Client: What is the target, and where does the binder sit?

Consultant: It is a nucleotide-diphospho-sugar transferase domain-containing protein from Verrucomicrobiota, possibly just one domain. The site is mostly loops with some helix, mixing charged and polar side chains with hydrophobic patches.

Client: The target sequence is: MRDYLTSHPTGRQLGLIMCLPLAESAMYVDADVLFYPGARELARLVASESSSASFLQDCQFAGDTRLIRAEREKQTPVNTGFLILRKPLDWSLGVARFLELEGAPSFFTNQTITHLVMHANGANALTREKFILELDDQCDYGDRHANADVAIRHYVNPVRHKFWTSLFP

The starting antibody Fv is: VH: EVKLEESGGGLVQPGGSMKLSCVASGIGFKYDWFSWVRQSPEKGLEWVAEIKNELSRSATHYAASVKGRFTISRDDSKSSVYLQMNNLRPEDTGIYYCTTGSSHYRPLAYWGQGTSLTVSS VL: DIVLTQSPASLAVSLGQRATISCRASESLTSDGISFLNWFQQRPGQPPKLLIYAADVLDSGVPARFSGSGSGTDFSLNIHPMEEDDTAMYFCQQGYKYPYTFGGGTKLEIK

A model of the two together, with the target as the first chain:
Amino acid sequence: MRDYLTSHPTGRQLGLIMCLPLAESAMYVDADVLFYPGARELARLVASESSSASFLQDCQFAGDTRLIRAEREKQTPVNTGFLILRKPLDWSLGVARFLELEGAPSFFTNQTITHLVMHANGANALTREKFILELDDQCDYGDRHANADVAIRHYVNPVRHKFWTSLFP
Amino acid sequence: EVKLEESGGGLVQPGGSMKLSCVASGIGFKYDWFSWVRQSPEKGLEWVAEIKNELSRSATHYAASVKGRFTISRDDSKSSVYLQMNNLRPEDTGIYYCTTGSSHYRPLAYWGQGTSLTVSS
Amino acid sequence: DIVLTQSPASLAVSLGQRATISCRASESLTSDGISFLNWFQQRPGQPPKLLIYAADVLDSGVPARFSGSGSGTDFSLNIHPMEEDDTAMYFCQQGYKYPYTFGGGTKLEIK
């Protein structure tokens, strides 16, 4: 596991998240996330929430299926594109699942470990109305979710083309 | 255990209509995407239609050869997916598989046994 | 539409040896280091079964003797060691752009 966390491209991302000093809350944000005017409420959301972490909900389970033991474990999929970390998490479940892994880690391994650990620690799902990861406008010309009430949108691969058009209206 | 069970295939004349059904079990139906994939000796495997999960507002996509003629739909309360096929043509003949996946990286993870459709005069 | 070309169309491999199947795409299937190329096995009279997704990720329950590699437009499925049960048709499939498309298939059998 140490080699994964220090050498693998997405393993280094996980290693960073596991090792963040949490004297204060921390926020992890991918480069393909845009912030919208609704993001003014982030400080209030961070302060008003007692859970150890909050996560961006995915509209899909983009994960390493070898780490899953039951279909119910795929519910409320975590996307690592946006995380709020308030308190140290217990990573023991994620480490145990990693050590049971047959074969090499994939680029999905980090997101599935984070997903399992977030749920094991009672992390809070950020509302999908303000924290957007959606594919429902993939074939539309416009960005259905670009408005003032939104806090962020994560422009994952199928909608990556909208990142640039939403940045330069 | 994931199980997908198709029904509704059969023999139909050109220009006719048919509705295929698929009942899913062993999955969290509302979180899964569904597709219809058909297989024929002439064309091999051919993706036909997809309907995404409720989280993606059940967005639909179609192959060009069926767009405007076929409609994919889902009823989460019955754990069922449907393919309404109108104005059928001989080239629509094949085995129709119901498939499910949970992401655009793994869209066709589980397959049913298939139901046969023959479009012939 | 993205065209997937498999080679060879047919392959005979001795038990215990290595089988290699190639899939070439008419345009790149790779974005941000992730390849939208999947591999399926279809035994006679059965539906396709997913083996590998995202070019190199082994699906749960699939034996480790299967492996995938490649990026961009060139991908390979590798089976080593070849076993009796591996006699089947093998298909690549892209999920990068609609419509999703499949390769023409490779018939693999014991020599």
């Amino acid at each position: 596991m140490r080699d994964y966390l220090t050498s693998h491209p997405t393993g280094r991302q996980l290693g960073l998240i596991m090792c963040l000093p949490l004297a204060e809350s921390a926020m992890y944000v991918d480069a393909d996330v845009l912030f919208y005017p609704g993001a003014r409420e982030l400080a209030r959301l961070v302060a008003s929430e007692s859970s150890s972490a909050s996560f961006l909900q995915d509209c899909q389970f983009a994960g390493d299926t070898r780490l899953i033991r039951a279909e119910r474990e795929k519910q409320t999929p975590v996307n690592t594109g946006f995380l709020i970390l308030r308190k140290p998490l217990d990573w023991s479940l994620g480490v145990a699942r990693f050590l049971e892994l047959e074969g090499a880690p994939s680029f999905f391994t980090n997101q599935t470990i984070t997903h399992l650990v977030m749920h094991a620690n009672g992390a809070n799902a950020l509302t999908r109305e303000k924290f957007i990861l959606e594919l429902d406008d993939q074939c539309d010309y416009g960005d259905r979710h670009a408005n003032a009430d939104v806090a962020i949108r994560h422009y994952v691969n199928p909608v990556r083309h909208k990142f640039w058009t939403s940045l330069f209206p | 255990e994931v199980k997908l069970e198709e029904s509704g295939g059969g023999l139909v004349q050109p220009g006719g209509s048919m509705k295929l059904s698929c009942v899913a079990s062993g999955i969290g139906f509302k979180y899964d995407w569904f597709s219809w994939v058909r297989q024929s000796p002439e064309k091999g495997l051919e993706w036909v239609a997809e309907i995404k999960n409720e989280l993606s507002r059940s967005a639909t996509h179609y192959a060009a050869s069926v767009k405007g003629r076929f409609t994919i739909s889902r009823d989460d309360s019955k754990s069922s997916v449907y393919l309404q096929m109108n104005n059928l043509r001989p080239e629509d003949t094949g085995i129709y598989y119901c498939t499910t996946g949970s992401s655009h990286y793994r869209p066709l993870a589980y397959w049913g046994q298939g139901t046969s459709l023959t479009v012939s005069s | 539409d993205i065209v997937l070309t498999q080679s060879p169309a047919s392959l005979a491999v001795s038990l215990g040896q290595r089988a290699t199947i190639s899939c070439r795409a008419s345009e790149s299937l790779t974005s941000d280091g992730i390849s939208f190329l999947n591999w399926f096995q279809q035994r006679p009279g059965q539906p396709p079964k997913l083996l590998i997704y995202a070019a190199d990720v082994l699906d749960s329950g699939v034996p480790a003797r299967f492996s995938g590699s490649g990026s961009g437009t060139d991908f390979s499925l590798n089976i080593h060691p070849m076993e009796e049960d591996d006699t089947a048709m093998y298909f690549c499939q892209q999920g990068y752009k609609y419509p999703y498309t499949f390769g023409g298939g490779t018939k693999l059998e014991i020599k």

Consultant: All structures and binding outcomes here come from computation, not experiment. H: and L: mark the binder's heavy and light chains, each numbered sequentially, and unprefixed residues are the target's. Each trial modifies the template, the best design so far.

Client: What does H:p.Ala59Leu + L:p.Ser31Asp + L:p.Ser60Asp do?

Consultant: It is predicted to bind better and becomes the template. In CDR-H2, H:Ala59 only grazes Asp136, whereas leucine rests against it and Leu135. In CDR-L1, L:Asp31 keeps serine's hydrogen bond to Asn157 and adds a salt bridge to Arg160. L:Asp60 trades Thr65 for Arg66. The added packing and charge pairing may outweigh a lost salt bridge between H:Arg57 and Asp136, though no substitution earns individual credit.

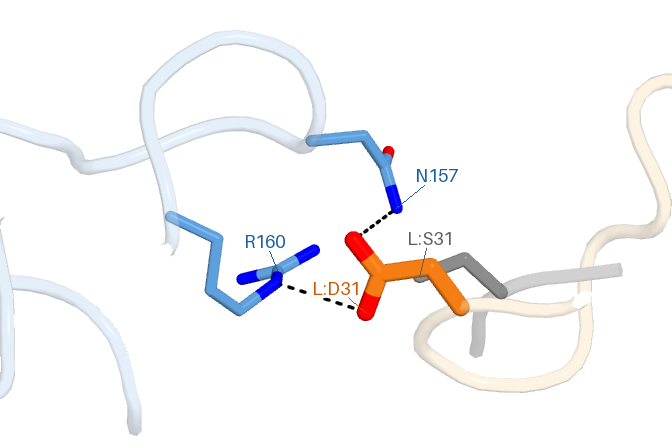
L:p.Ser31Asp beside Asn157 and Arg160, with the old side chain gray, the new one orange and target residues blue. In every panel, a dashed line is a polar contact in that particular model; the discussion ignores those that don't recur across predictions.

Client: And H:p.Leu55Gln + H:p.Tyr105Asn + L:p.Asp60Trp?

Consultant: This scores far below the template, with no reliable placement on the target. In the template, H:Leu55 lies against Cys59, Pro77 and Arg128, while H:Tyr105 in CDR-H3 meets Phe108. Polar amides probably replace that packing poorly, and tryptophan removes a negative charge beside Arg66.

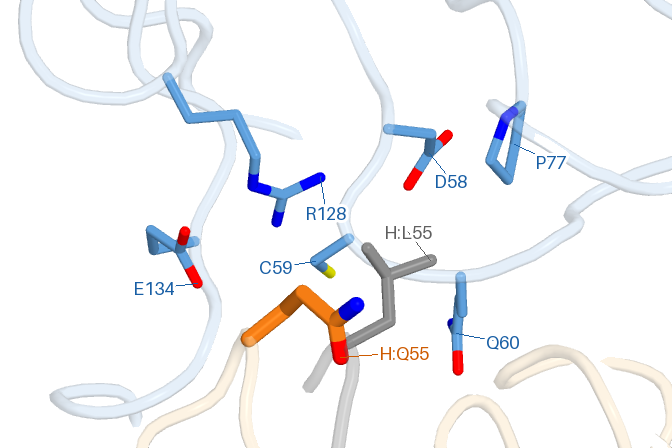
H:p.Leu55Gln with Cys59, Gln60, Pro77 and Arg128.

Client: How about H:p.His104Lys + L:p.Asp31Tyr + L:p.Val57Ile?

Consultant: It is expected to be a much weaker binder, and its pose is uncertain. H:His104 hydrogen-bonds to Gln60 and touches Pro158, a fit that flexible lysine may not reproduce. Tyrosine cannot keep L:Asp31's salt bridge. L:Val57 only brushes Ser106 to begin with.

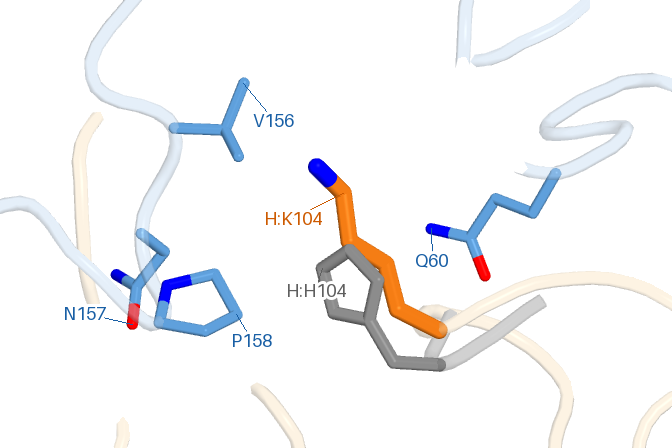
H:p.His104Lys with Gln60, Asn157 and Pro158.

Client: What of H:p.Gly28Asn + H:p.Tyr105Asp + L:p.Phe36Thr?

Consultant: The combination is predicted to be severely damaging, leaving no dependable structure. It removes the rings that meet Phe108 and Asn157, plausibly costing packing from both chains. It also replaces H:Gly28 in CDR-H1, whose backbone hydrogen-bonds to Glu71.

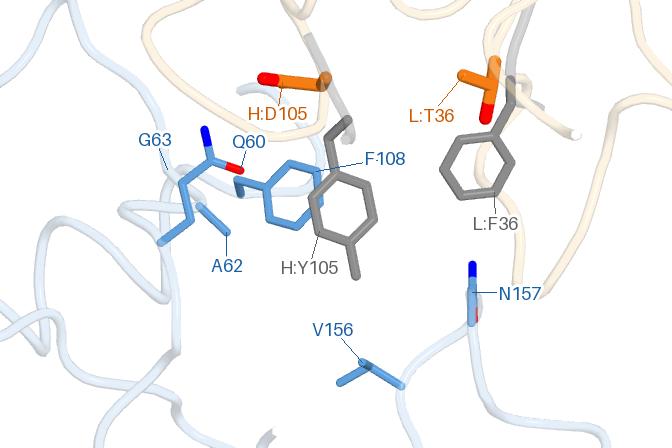
H:p.Tyr105Asp + L:p.Phe36Thr with Ala62, Phe108 and Asn157.

Client: How does H:p.Gly28Asp + H:p.Ser56Gly + L:p.Asp31Tyr fare?

Consultant: It is predicted to bind far worse. H:Asp28 sits against the like-charged Glu71 without the backbone hydrogen bond. H:Gly56 loses serine's bond to the Cys59 backbone, and L:Tyr31 touches Asn157 and Arg160 without pairing charges. Poorer electrostatics may explain the drop.

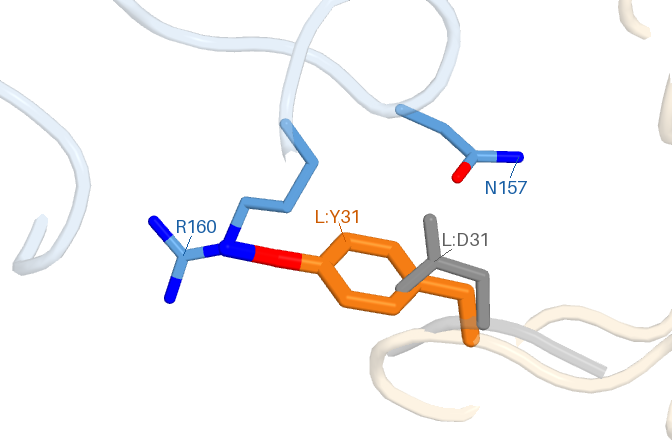
L:p.Asp31Tyr with Asn157 and Arg160.

Client: What happens with H:p.Trp33Asn + H:p.Ser103Tyr + L:p.Tyr98His?

Consultant: This trial scores far below the template, and its new contacts cannot be established. H:Trp33 spans Gln60 and Leu135, which asparagine is probably too small to do. H:Ser103, against Gln60 and Ala62, gains bulk, while L:Tyr98 in CDR-L3, against Gln138, gives way to a smaller ring.

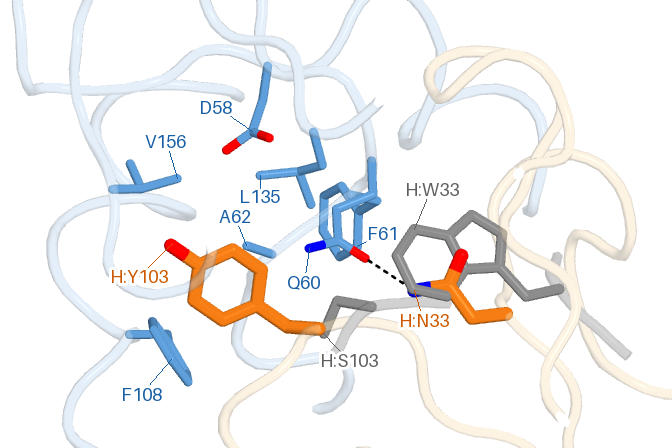
H:p.Ser103Tyr + H:p.Trp33Asn with Gln60, Ala62 and Leu135.

Client: And H:p.Tyr31Val + H:p.Arg106Lys + L:p.Asp60Arg?

Consultant: A much weaker binder is expected, with no trustworthy pose. Valine likely cannot cover Glu71, Lys74 and Gln75 as H:Tyr31 does, and L:Arg60 could repel Arg66. H:Arg106 has only a glancing contact with Thr65 to lose.

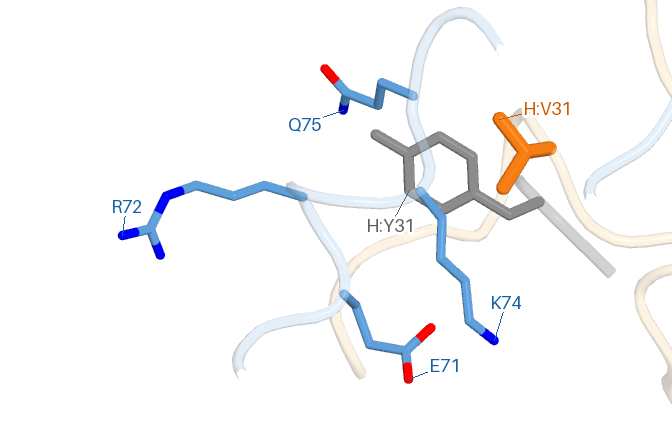
H:p.Tyr31Val with Glu71, Arg72, Lys74 and Gln75.

Client: What about H:p.Leu59Ala + L:p.Asp31Tyr + L:p.Asp60Ser?

Consultant: It is predicted to bind worse. H:Ala59 lets go of Leu135 and Asp136, L:Ser60 leaves Arg66, and L:Tyr31 offers only packing at Asn157 and Arg160. H:Arg57 regains its salt bridge to Asp136, apparently too little compensation.

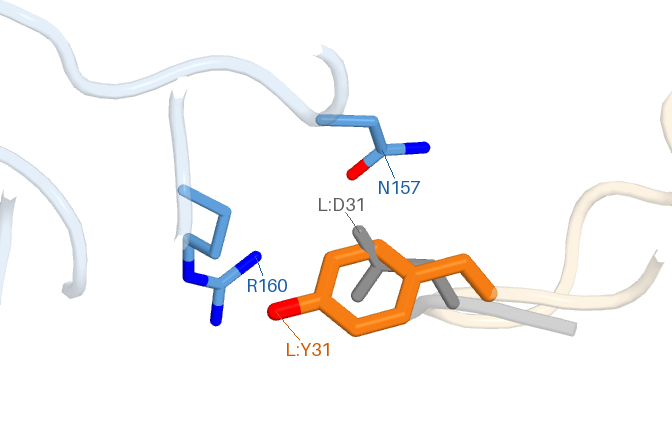
L:p.Asp31Tyr beside Asn157 and Arg160.

Client: How does H:p.Ser56Val + L:p.Asp32His + L:p.Tyr98Lys compare?

Consultant: These substitutions are predicted to be very damaging, and the complex is not reliably modelled. Valine lacks the hydroxyl that H:Ser56 offers the Cys59 backbone, histidine removes L:Asp32's negative charge at Arg160, and lysine replaces the ring against Gln138. Any of these could contribute.

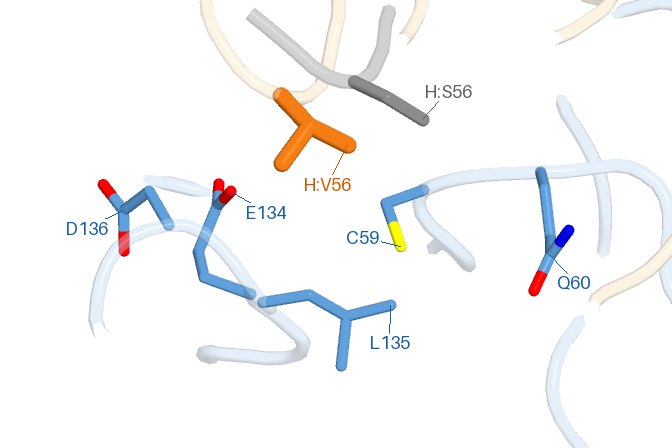
H:p.Ser56Val with Cys59, Gln60 and Leu135.

Client: And H:p.Tyr105Arg + L:p.Tyr53Arg + L:p.Tyr98Ala?

Consultant: It scores far below the template, without a credible pose. H:Tyr105 and the framework residue L:Tyr53 both lean on Phe108, a hydrophobic surface that probably suits two positive charges poorly. L:Ala98 is unlikely to reach Gln138.

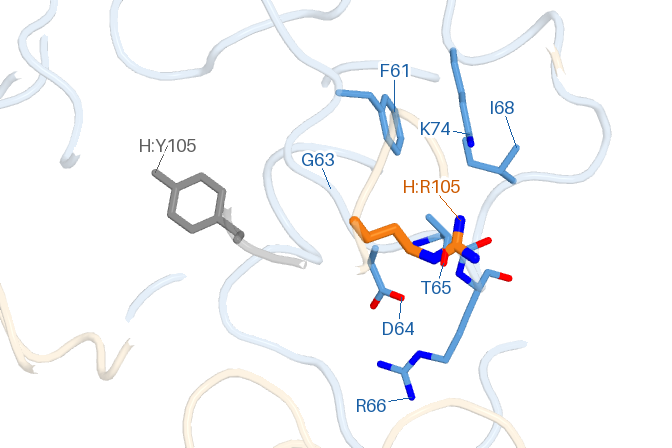
H:p.Tyr105Arg, laid onto the template's pose, with Phe61, Asp64, Thr65 and Arg66.

Client: What does H:p.Ser56Gly + H:p.Leu59Ile + L:p.Ile34Tyr do?

Consultant: It is expected to be a stronger binder, and all three substitutions enter the template. L:Tyr34 reaches both Phe107 and Phe108, where isoleucine meets only Phe107. H:Gly56 bonds to Cys59 backbone to backbone, replacing serine's side-chain bond. H:Ile59 keeps Asp136 but loses Leu135, and L:Asp31 loses a hydrogen bond to Asn157. Aromatic packing and glycine's flexibility may both help, but their effects are not separated.

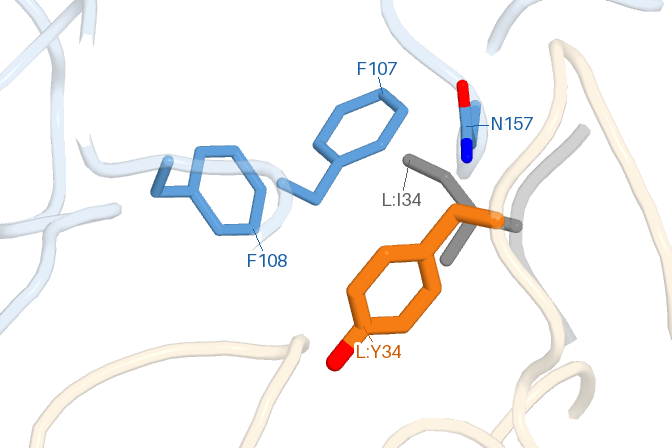
L:p.Ile34Tyr with Phe107, Phe108 and Asn157.

Client: How about H:p.Trp33Tyr + H:p.Ser58Tyr + L:p.Asp31Tyr?

Consultant: This scores below the new template. H:Tyr33 hardly reaches Gln60, where tryptophan packs, and neither H:Ser58 nor its replacement makes steady contact. L:Tyr31 hydrogen-bonds to Arg160, but the salt bridges from L:Asp31 and L:Asp32 disappear, probably a poor exchange.

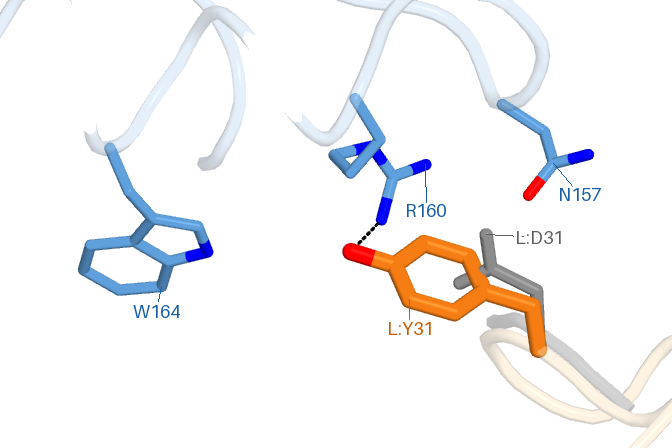
L:p.Asp31Tyr with Asn157, Arg160 and Trp164.

Client: What of H:p.Tyr31Asn + H:p.Arg57His + H:p.Ser103Tyr?

Consultant: It is predicted to bind worse. H:Asn31 leaves the stretch from Glu71 to Gln75 and bonds to Gln60 and Phe61. H:His57 turns the Glu134 salt bridge into a hydrogen bond. H:Tyr103 gains a bond to Asp58, while neighbouring H:His104 loses Pro158 and its backbone bond to Gln60. The new hydrogen bonds seem not to repay those losses.

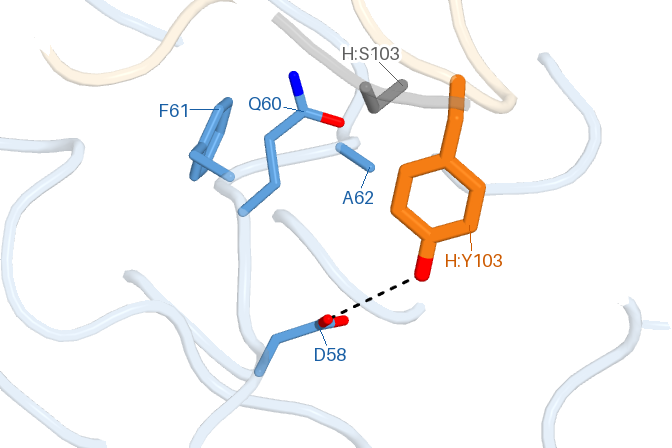
H:p.Ser103Tyr with Asp58, Gln60, Phe61 and Ala62.

Client: And H:p.Gly28Ala + H:p.Trp33Tyr + H:p.Arg57Tyr?

Consultant: Far worse binding is predicted, with the pose unresolved. Tyrosine cannot pair charges with Glu134 as H:Arg57 does, and offers Gln60 less surface than H:Trp33. H:Ala28 might also constrain the backbone near Glu71.

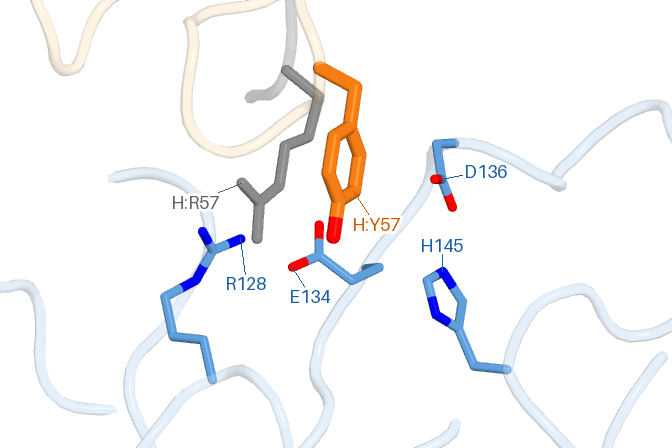
H:p.Arg57Tyr with Arg128, Glu134 and Asp136.

Client: How does H:p.Gly28Thr + L:p.Asp31Tyr + L:p.Tyr34Ile fare?

Consultant: It is expected to be a weaker binder. H:Thr28 keeps the backbone bond to Glu71, and L:Ile34 here touches both Phe107 and Phe108, so those contacts explain little. The clearest change, and a possible cause, is that L:Tyr31 again replaces a salt bridge to Arg160 with a hydrogen bond.

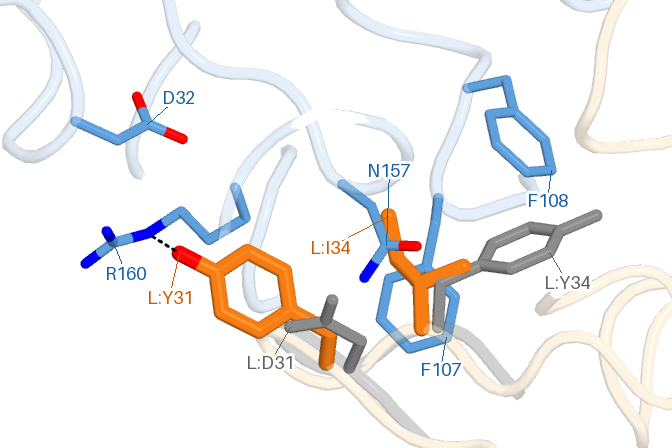
L:p.Asp31Tyr + L:p.Tyr34Ile with Phe107, Phe108, Asn157 and Arg160.

Client: Which design is best overall?

Consultant: The one carrying H:p.Ser56Gly + H:p.Ala59Ile + L:p.Ser31Asp + L:p.Ile34Tyr + L:p.Ser60Asp. It is predicted to bind better than the start, with a confidently modelled interface.

Its sequence is: VH: EVKLEESGGGLVQPGGSMKLSCVASGIGFKYDWFSWVRQSPEKGLEWVAEIKNELGRSITHYAASVKGRFTISRDDSKSSVYLQMNNLRPEDTGIYYCTTGSSHYRPLAYWGQGTSLTVSS VL: DIVLTQSPASLAVSLGQRATISCRASESLTDDGYSFLNWFQQRPGQPPKLLIYAADVLDDGVPARFSGSGSGTDFSLNIHPMEEDDTAMYFCQQGYKYPYTFGGGTKLEIK

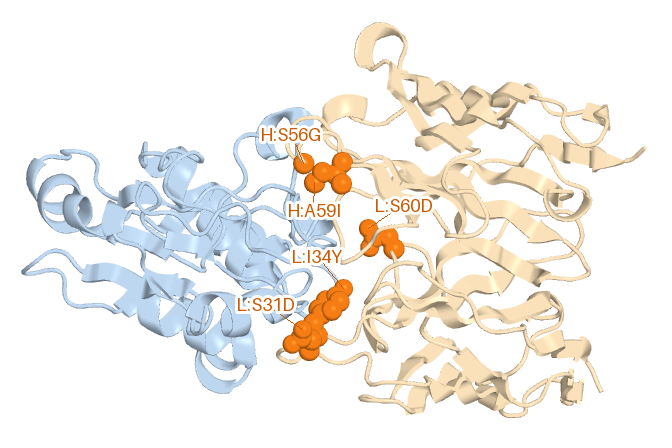
The whole final complex, with the target pale blue, the binder pale orange and side chains that differ from the start as orange spheres.

Client: What does this target want from a binder?

Consultant: Substitutions always come in groups here, so each preference is an inference. The predictions favor negative charges at L:Asp31 and L:Asp32 facing Arg160, and a positive one at H:Arg57 facing Glu134. They favor aromatic cover from L:Tyr34 and H:Tyr105 on the Phe107–Phe108 patch, L:Phe36 on Asn157, L:Tyr98 on Gln138 and H:Tyr31 around Lys74. Around Cys59 and Gln60, they favor bulky H:Trp33 and H:Leu55, small H:Gly56 and H:Ser103, and H:His104 reaching Pro158. Aliphatic H:Ile59 adds packing at Asp136.

They disfavor shrinking those aromatics, placing charges against Phe108, and putting like charges beside Glu71 or Arg66. Every combination containing L:p.Asp31Tyr scores below its template, which suggests keeping salt bridges rather than trading them for bulk or a hydrogen bond.